# Interface mutations in an antibody Fv directed at a MoaD/ThiS family protein

The target is a MoaD/ThiS family protein from Hyphomicrobiales.

Target sequence: MSIRVHGRLHGLLRLIVDDPEGKCDVQLAPDADVNEFLDHIGARNKAWIVSVNGTLRLGGHKLQDGDEIDCYPQLSGG

Starting Fv, numbered sequentially along each chain: VH: QVQLQQSGAELVRAGSSVKMSCKASGYTFANYLMNWVKQRPGQGLEWIGYIFALFDLTSYNEKFKGKTTLTVDRSSSTAYMQLRSLTSEDAAVYFCARADFPSRFPGGFYMASWGQGTTLTVSS VL: DIQMTQTTSSLSASLGDRVTISCRASQDIEGDVNWYQQKPDGTVKLLIYYTSKLLSGVPSRFSGSGSGTDYSLTISNLEHEDIATYFCQQVYDLPLTFGGGTKLEIK

Structure prediction before any mutation:
């Protein structure tokens, strides 16, 4: 049974998806994690910080149907 | 030079609360995560949680979720951790540590910059 | 939660020795392991991140290796300053977890 997750890419990451606000809906395998989500959308190694349902998560975090995922690029200190 | 200066040792009565601080310098405070770590005497390290200063976004170890509140003051580049309903189990050294991310993410970050620790003693 | 196990809680060795400290994860963590040194005064320093990458300024006598669930830190040519407790840490999934530590003594 697949899961559907709702992504929002911030800043320059928005250029990865075909949506001006950086939104994407993605179907994944039922045991998919954040790494697989990022691979699917082509954001692996470009996303710096990822949150799932408002909580910061790491690449091994298992996703659930309906999860809301926010991705941020590396933020410059300057 | 990244530096994290923690507030001084605390002696606090059981049942009350304490708020300790971690003042950061040498980097753009808002752009990084601040971790908090507990170490009881003679024991290992236990992750409490972290906060992303830009958005006040937090993640807590479930064990500490009802015990702790993490906050930041961006204008003073200071992170705070509040512990409530103190018991003898809360007596420990508490560290703040900034998360550093290698270019490969997600899948890793590391904590290269640590504060000196704040010792908490709880009296009955 | 991902458990990180350091079976050896303390280790004694002589100056100039090579020692290896082991760390096992309760699941595959894809190399997301860091190693920390805690000196007797309580100061914590990062040595190695992502299994084997040496932090700038750390002596090259420290090295890391492993994959899957099994990881190790190797210290060659032990020096007196290496007296410390060594912790592994996984950063694959939350909560972040540390191994129980391996205390290194020289004698």
């Amino acid at each position: 049974m697949s899961i559907r997750v709702h992504g929002r890419l911030h800043g320059l990451l928005r250029l990865i998806v075909d949506d001006p606000e950086g939104k994407c809906d993605v179907q994944l395998a039922p045991d998919a994690d954040v790494n697989e989500f990022l691979d699917h959308i082509g954001a692996r190694n470009k996303a710096w910080i990822v949150s799932v349902n408002g909580t910061l998560r790491l690449g091994g975090h298992k996703l659930q149907d309906g999860d809301e995922i926010d991705c941020y690029p590396q933020l410059s200190g300057g | 030079q990244v530096q994290l200066q923690q507030s001084g040792a605390e002696l606090v009565r059981a049942g009350s609360s304490v708020k300790m601080s971690c003042k950061a310098s040498g980097y753009t405070f808002a752009n990084y995560l601040m971790n908090w770590v507990k170490q009881r005497p003679g024991q290992g390290l236990e992750w409490i949680g972290y906060i992303f200063a830009l958005f006040d976004l937090t993640s807590y170890n479930e064990k500490f979720k009802g015990k702790t509140t993490l906050t930041v003051d961006r204008s003073s580049s200071t992170a705070y951790m509040q512990l409530r309903s103190l018991t003898s189990e809360d007596a420990a050294v508490y560290f703040c540590a900034r998360a550093d991310f290698p270019s490969r993410f997600p899948g890793g970050f590391y904590m290269a910059s640590w504060g000196q620790g704040t010792t908490l003693t709880v009296s009955s | 939660d991902i458990q990180m196990t350091q079976t050896t809680s303390s280790l004694s060795a002589s100056l100039g020795d090579r020692v290896t400290i082991s760390c096992r994860a309760s699941q595959d963590i894809e190399g997301d392991v860091n190693w920390y040194q805690q000196k007797p005064d309580g100061t914590v320093k990062l040595l190695i991140y992502y299994t084997s990458k040496l932090l700038s300024g750390v002596p090259s006598r420290f090295s890391g290796s492993g994959s899957g669930t099994d990881y190790s830190l190797t210290i060659s040519n032990l020096e007196h300053e290496d007296i410390a407790t060594y912790f592994c840490q996984q950063v694959y999934d939350l909560p972040l977890t540390f191994g129980g530590g391996t205390k290194l003594e020289i004698k």

All structures and binding outcomes here are computational estimates, and none has been measured.

## CDR-L3 and CDR-H2

Step 1 combines VH Leu33Ile with VL Tyr92Gln. The variant's affinity is estimated to be lower than that of the starting design, which remains the running best. VL Gln92 keeps the backbone hydrogen bond and packing with target Gly60, and VH residue 33 still only grazes target Leu56. Elsewhere, VH Phe101 loses target Ile49. That lost nonpolar contact may contribute, although neither mutation can be singled out.

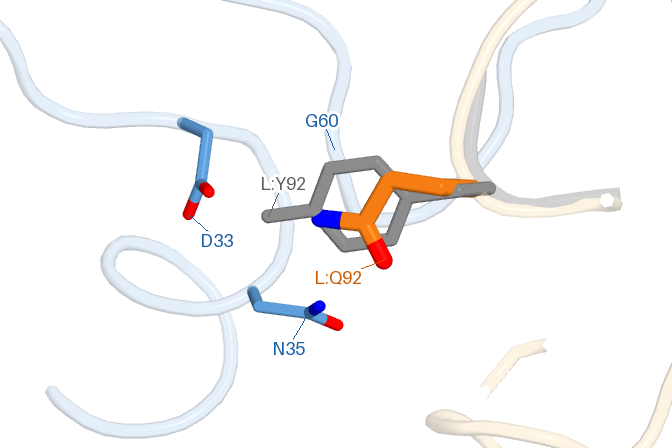
VL Tyr92Gln is shown near target Asp33, Asn35 and Gly60, with the old side chain gray, the new one orange and target residues blue. Each close-up shows one of several predicted models, with close polar atoms joined by dashes; some don't hold up in repeat predictions, and the text doesn't count them.

Step 2 pairs VL Tyr92Leu with VL Leu94Tyr. Per the model, binding moves downward, and both are dropped. VL Leu92 preserves the interactions with target Gly60. VL Tyr94 adds target Leu56 to its contacts with Arg57 and Leu58, but VH Ser59 loses its hydrogen bond to the Leu56 backbone, and VH Phe101 again leaves target Ile49. The larger ring may crowd this part of the interface.

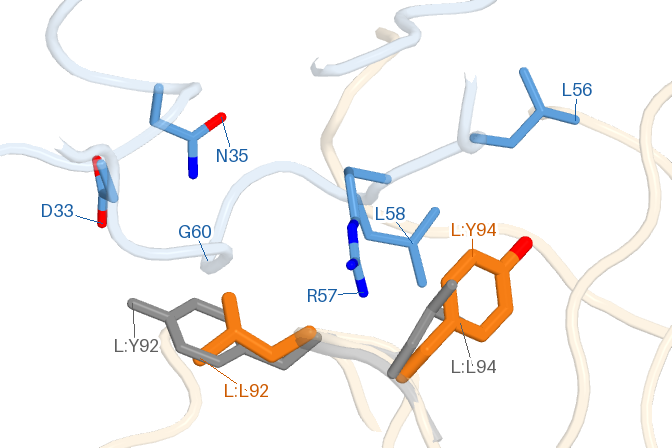
VL Tyr92Leu and Leu94Tyr are shown with target Leu56, Arg57, Leu58 and Gly60.

Step 3 introduces VH Phe52Leu and VH Phe55Leu. The complex is predicted to form more readily, and this variant becomes the running best. VH Leu52 gives up the ring's contact with target Ile49 and only brushes Leu56, while VH Leu55 stays against target Tyr72. Target Leu75 now meets VH Leu54 in place of VH Asn31, which also loses its hydrogen bond to the backbone of target Ser76. Smaller nonpolar side chains may let CDR-H2 settle more comfortably.

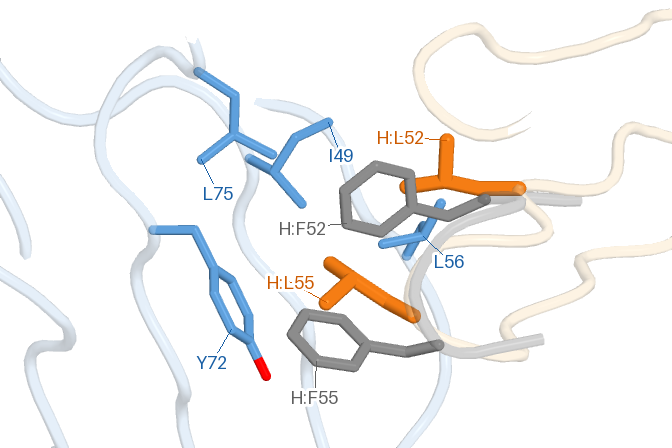
VH Phe52Leu and Phe55Leu are shown with target Ile49, Leu56, Tyr72 and Leu75.

Step 4 makes VL Asp93Glu and VL Leu94Ala. Estimated affinity is far lower than that of the running best, and the pair is discarded. VL Glu93 lies against target Gly60 as the aspartate does, whereas VL Ala94 loses target Leu58 and finds no stable partner. A new backbone hydrogen bond between VH Thr58 and target Leu56 does not compensate. The missing leucine-to-leucine packing is the likeliest cause.

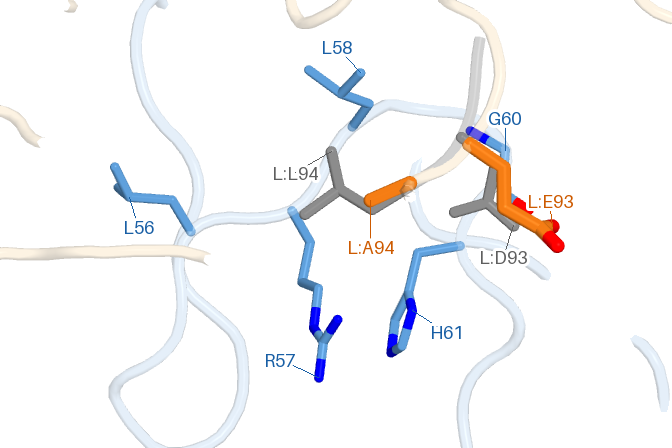
VL Asp93Glu and Leu94Ala are shown with target Arg57, Leu58, Gly60 and His61.

Step 5 joins VH Thr58Asp to VL Tyr92Phe. Modelled binding moves upward, and both are carried forward. VH Asp58 stays peripheral, lightly touching target Thr55 and now Leu56. VL Phe92 sheds a hydroxyl while keeping the packing and backbone hydrogen bond with target Gly60. These nearly unchanged contacts do not explain the gain.

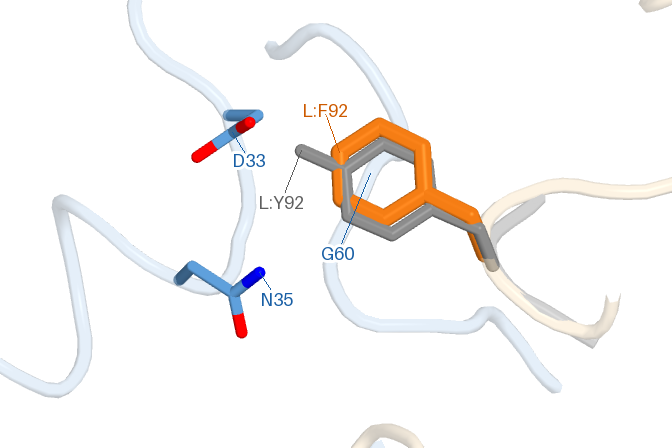
VL Tyr92Phe is shown with target Asp33, Asn35 and Gly60.

## CDR-H3 and the loops around target Leu56

Step 6 brings together VH Phe101Gln, VH Arg104Gly, VH Pro106Ile and VL Val91Thr. The complex is expected to form more readily, and all four enter the running best. VH Gln101 trades packing on target Trp48 and Ile49 for a hydrogen bond to the Trp48 backbone. VH Arg104Gly removes a positive charge near target Arg44, plausibly relieving repulsion. VH residue 106 shifts from target Asn35 and Gly59 to Arg44 and Asn45, while VL residue 91 still only skims target Leu58.

Elsewhere, VH Leu33 gains target Ile49, VH Phe105 gains target Gly59, and VH Ser59 loses its hydrogen bond to target Leu56. VH Phe105 now lies among target Leu38, Arg44, Ala47, Trp48, Val50, Leu58 and Gly59, a largely nonpolar site, with its backbone hydrogen-bonded to Arg44. The gain cannot be assigned to any single mutation.

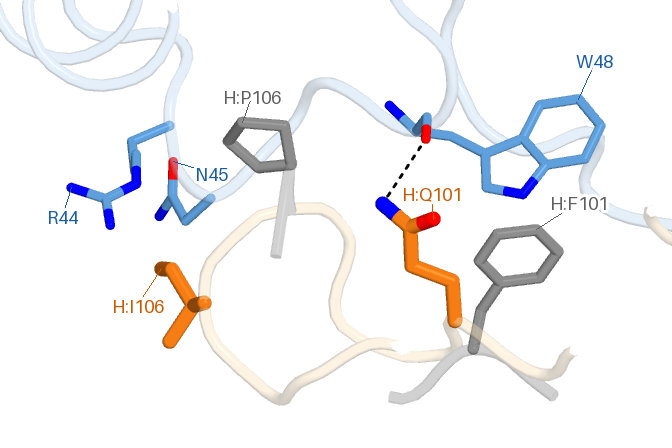
VH Pro106Ile and Phe101Gln are shown with target Arg44, Asn45 and Trp48, the old binder superposed on the new pose.

Step 7 comprises VH Asn31Leu, Asp58Thr, Pro102Tyr and Phe105Thr. Affinity is estimated to fall below that of the running best, and none is kept. VH residues 31 and 58 remain marginal, and VH Tyr102 loses the proline's faint contact with target Gln74. VH Thr105 merely grazes target Arg44, while VH Ile106 moves from target Arg44 and Asn45 to Leu38 and Ile49. Losing the ring's extensive packing probably outweighs the restored VH Ser59 hydrogen bond.

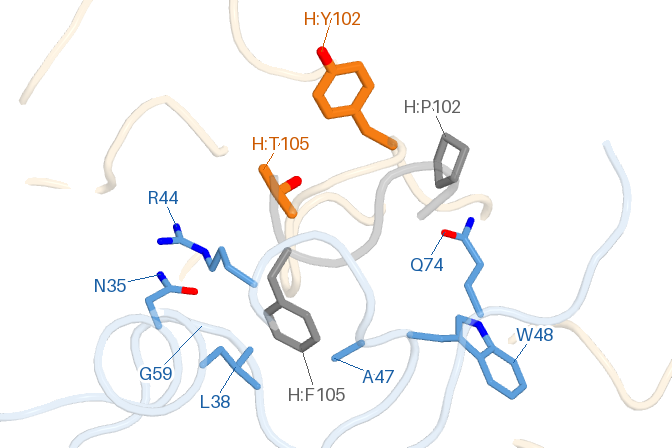
VH Phe105Thr and Pro102Tyr are shown with target Leu38, Arg44, Ala47, Trp48 and Gln74.

Step 8 tests VH Asn31Arg with VH Leu57Val. In the model, binding declines, so the running best stands. VH residue 31 still barely reaches target Trp48 and Leu75, and VH Val57 retains target Leu56. VH Ile106 loses target Arg44, but VH Ser59 regains its hydrogen bond and VH Phe109 meets target Leu58. The shorter valine may fit less snugly, although the contacts give no clear explanation.

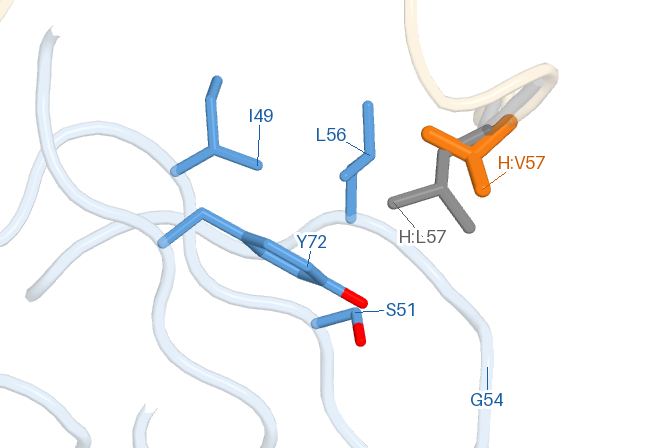
VH Leu57Val is shown with target Ile49, Ser51, Gly54, Leu56 and Tyr72.

Step 9 combines VH Tyr50Asn and Leu57Arg with VL Thr91Ile and Leu94Ile. The complex is predicted to form less readily, and the set is dropped. VH Asn50 scarcely reaches target Leu56, which the tyrosine packs against, while the other mutated positions keep their partners. VH Phe105 also loses target Leu38, Ala47 and Val50, suggesting that changes around target Leu56 and Leu58 can unsettle CDR-H3.

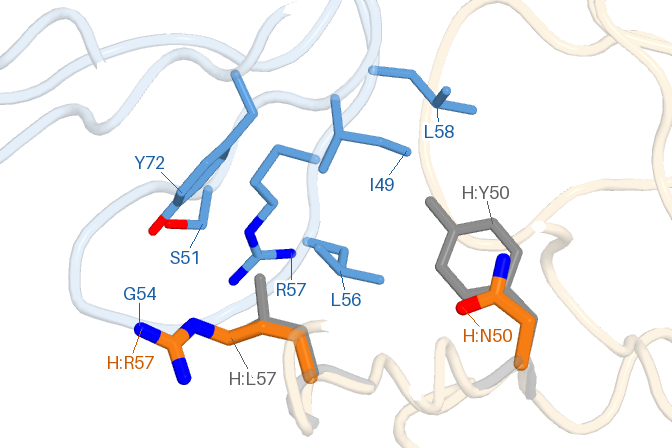
VH Leu57Arg and Tyr50Asn are shown with target Ile49, Leu56, Arg57 and Leu58.

Step 10 applies VH Leu54Phe, Leu57Glu, Ser59Tyr and Phe105Leu. The estimated affinity is much lower than that of the running best, which is retained. VH Glu57 keeps target Leu56, and both it and VH Tyr59 pack against target Thr55. However, VH Phe54 holds target Leu75 without Trp48, and VH Leu105 only brushes target Arg44 and Ala47. VH Leu52 and Leu55 lose target Trp48 and Ile49, respectively. Poorer nonpolar packing in both loops may explain the size of the drop.

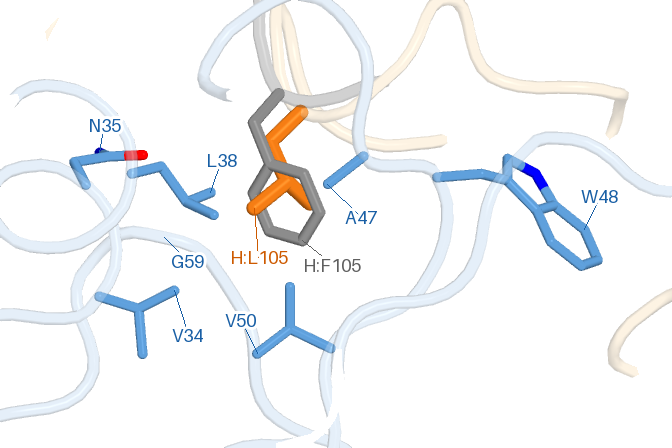
VH Phe105Leu is shown with target Leu38, Ala47, Trp48, Val50 and Gly59.

Step 11 pairs VH Phe105Val with VH Phe109Leu. Per the model, binding moves neither clearly up nor down, and the pair is not adopted. VH Val105 has no persistent contact, and VH Leu33 loses target Ile49. In exchange, VH Leu109 reaches target Leu58, VH Ile106 moves to target Leu38, and the backbones of VH Gln101 and Gly104 gain hydrogen bonds to target Trp48 and Ala47, respectively. This rearrangement apparently offsets the loss of VH Phe105.

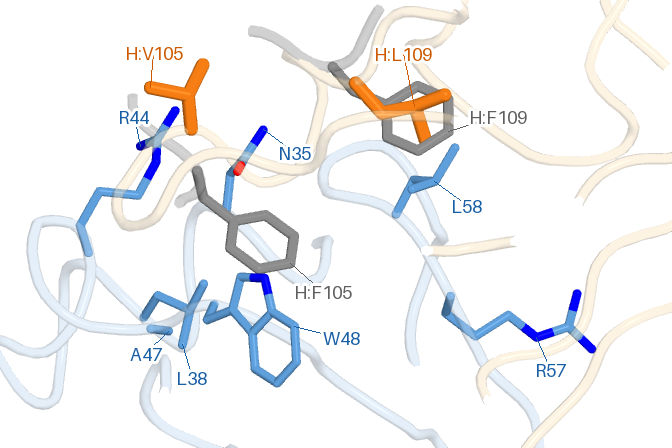
VH Phe105Val and Phe109Leu are shown with target Leu38, Arg44, Ala47, Trp48 and Leu58.

## Target Ile49, Tyr72 and neighbouring sites

Step 12 introduces VH Leu33Val and Leu54Val with VL Phe92Tyr and Asp93Tyr. The complex is expected to form far less readily, and all are discarded. The shorter valines weaken the contact of VH residue 33 with target Ile49 and remove that of VH residue 54 with target Trp48. VL Tyr92 adds a hydrogen bond to target Asp33, VL Tyr93 adds target His61, and VH Phe109 gains target Ile49 and Leu58. These additions seem unable to replace the leucines' fit, though the tyrosines may carry their own cost.

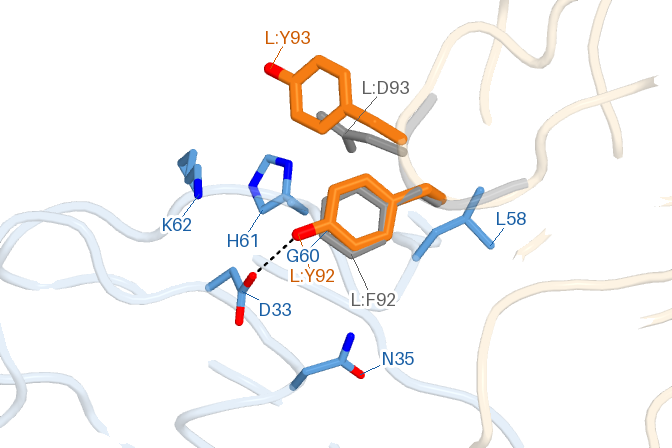
VL Phe92Tyr and Asp93Tyr are shown with target Asp33, Asn35, Gly60 and His61.

Step 13 makes VH Leu55Arg and VH Phe105Ile. The variant's computed affinity is below that of the running best, and neither mutation is kept. VH Arg55 retains target Tyr72 but loses Ile49, and VH Ile105 keeps none of the ring's contacts. VH Phe109 gains target Leu58. Both the charge beside a nonpolar patch and the missing ring are plausible penalties.

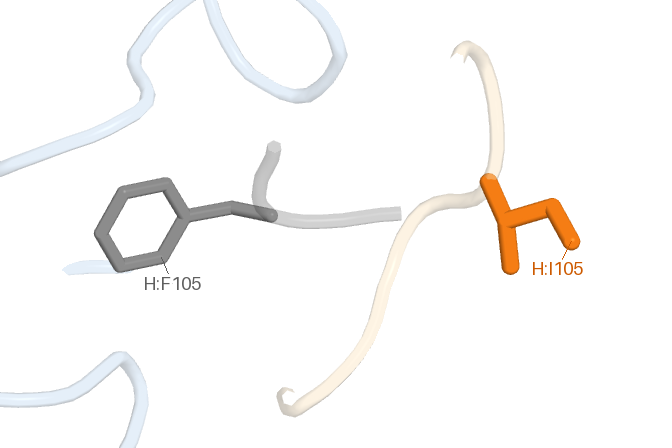
VH Phe105Ile is shown with the old binder superposed on the new pose and no target residue near enough to draw.

Step 14 tests VH Leu54Trp with VH Ile106Ser. Modelled binding stays about level, leaving the running best unchanged. VH Trp54 keeps target Leu75 and exchanges Trp48 for Tyr72. VH Ser106 loses target Arg44 but stays against Asn45 and hydrogen-bonds to its backbone. VH Tyr32 replaces VH Leu52 against target Trp48, VH Phe109 gains target Leu58, and VH Leu55 loses target Ile49. Gains and losses appear to cancel.

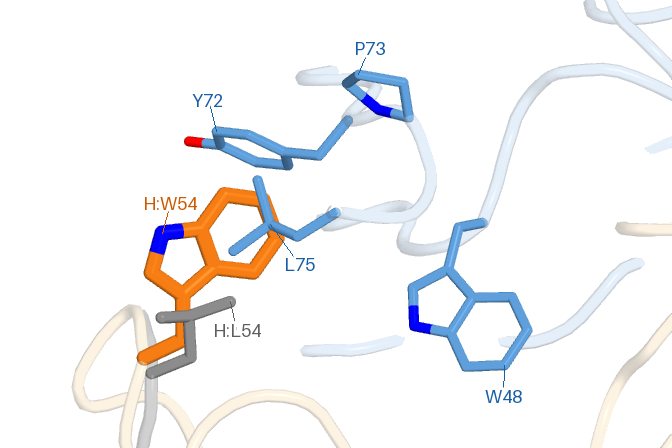
VH Leu54Trp is shown with target Trp48, Tyr72, Pro73 and Leu75.

Step 15 combines VH Leu33Ile with VH Leu55Trp. The complex is predicted to form less readily, and the pair is dropped. Both positions keep their partners, with VH Ile33 adding target Leu56 and VH Trp55 adding target Leu75. Yet VH Leu52 and Leu54 lose target Trp48, and VH Phe105 loses target Leu38. The new side chains may gain contact by displacing well-seated neighbours.

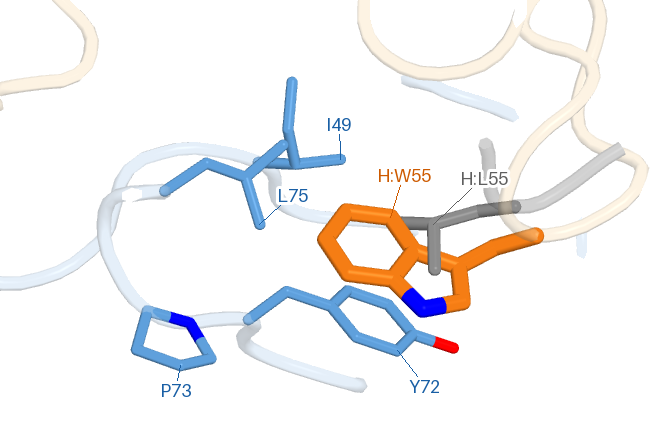
VH Leu55Trp is shown with target Ile49, Tyr72, Pro73 and Leu75.

Step 16 pairs VH Leu55Ala with VH Ile106Phe. Affinity is estimated to be lower than that of the running best, which stands. VH Ala55 no longer reaches target Ile49 or Tyr72. VH Phe106 makes a backbone hydrogen bond with target Arg44 and contacts Val34, Leu38, Ala47, Trp48, Val50 and Leu58, largely the site VH Phe105 already uses. VH Phe105 loses target Leu38, while VH Leu52 and Leu54 lose target Ile49 and Trp48, respectively. The added ring probably cannot repay the loosening of CDR-H2.

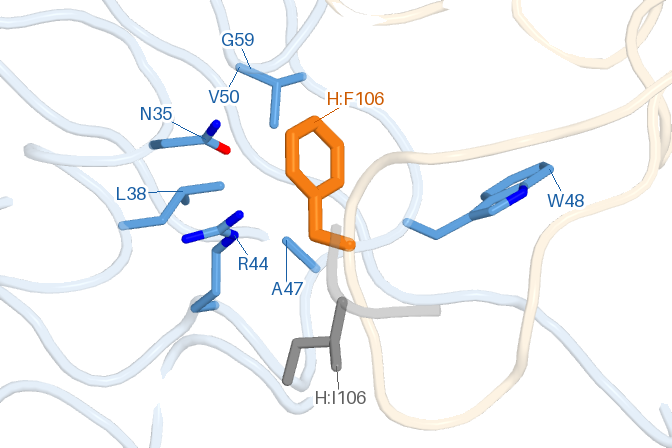
VH Ile106Phe is shown with target Leu38, Arg44, Ala47, Trp48 and Val50, the old binder superposed on the new pose.

## The whole interface

The best design overall comes from step 6 and is predicted to bind far better than the start, with a confidently modelled interface. It carries VH Phe52Leu, Phe55Leu, Thr58Asp, Phe101Gln, Arg104Gly and Pro106Ile, together with VL Val91Thr and Tyr92Phe.

Final Fv: VH: QVQLQQSGAELVRAGSSVKMSCKASGYTFANYLMNWVKQRPGQGLEWIGYILALLDLDSYNEKFKGKTTLTVDRSSSTAYMQLRSLTSEDAAVYFCARADQPSGFIGGFYMASWGQGTTLTVSS VL: DIQMTQTTSSLSASLGDRVTISCRASQDIEGDVNWYQQKPDGTVKLLIYYTSKLLSGVPSRFSGSGSGTDYSLTISNLEHEDIATYFCQQTFDLPLTFGGGTKLEIK

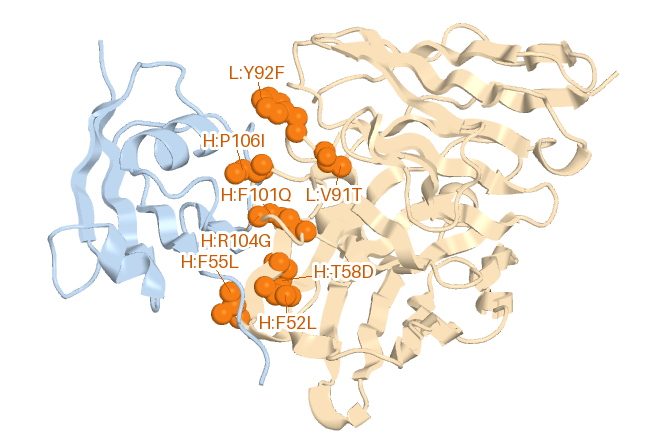
The final complex is shown with the target pale blue, the binder pale orange and side chains that differ from the start as orange spheres.

Because every step combines mutations, preferences at single positions are inferences. The predictions favor medium-sized nonpolar side chains over target Trp48, Ile49, Tyr72 and Leu75, supplied by leucines at VH 33, 52, 54 and 55. They also favor VH Tyr50 and Leu57 against target Leu56, VL Leu94 against target Leu58, and VL Phe92 at target Gly60, where the backbone hydrogen bond survives every substitution tried.

In CDR-H3, the favored arrangement has phenylalanine at VH 105 in the nonpolar site around target Leu38 and Val50, a hydrogen-bonding glutamine at VH 101, isoleucine at VH 106, and no positive charge at VH 104 beside target Arg44. The predictions argue against shortening the interface leucines, placing charge at VH 55 or 57, enlarging VH 55 or VL 94, and removing VH Phe105 without compensating contacts. Added contacts tend not to help when they cost the existing fit around target Trp48 and Ile49.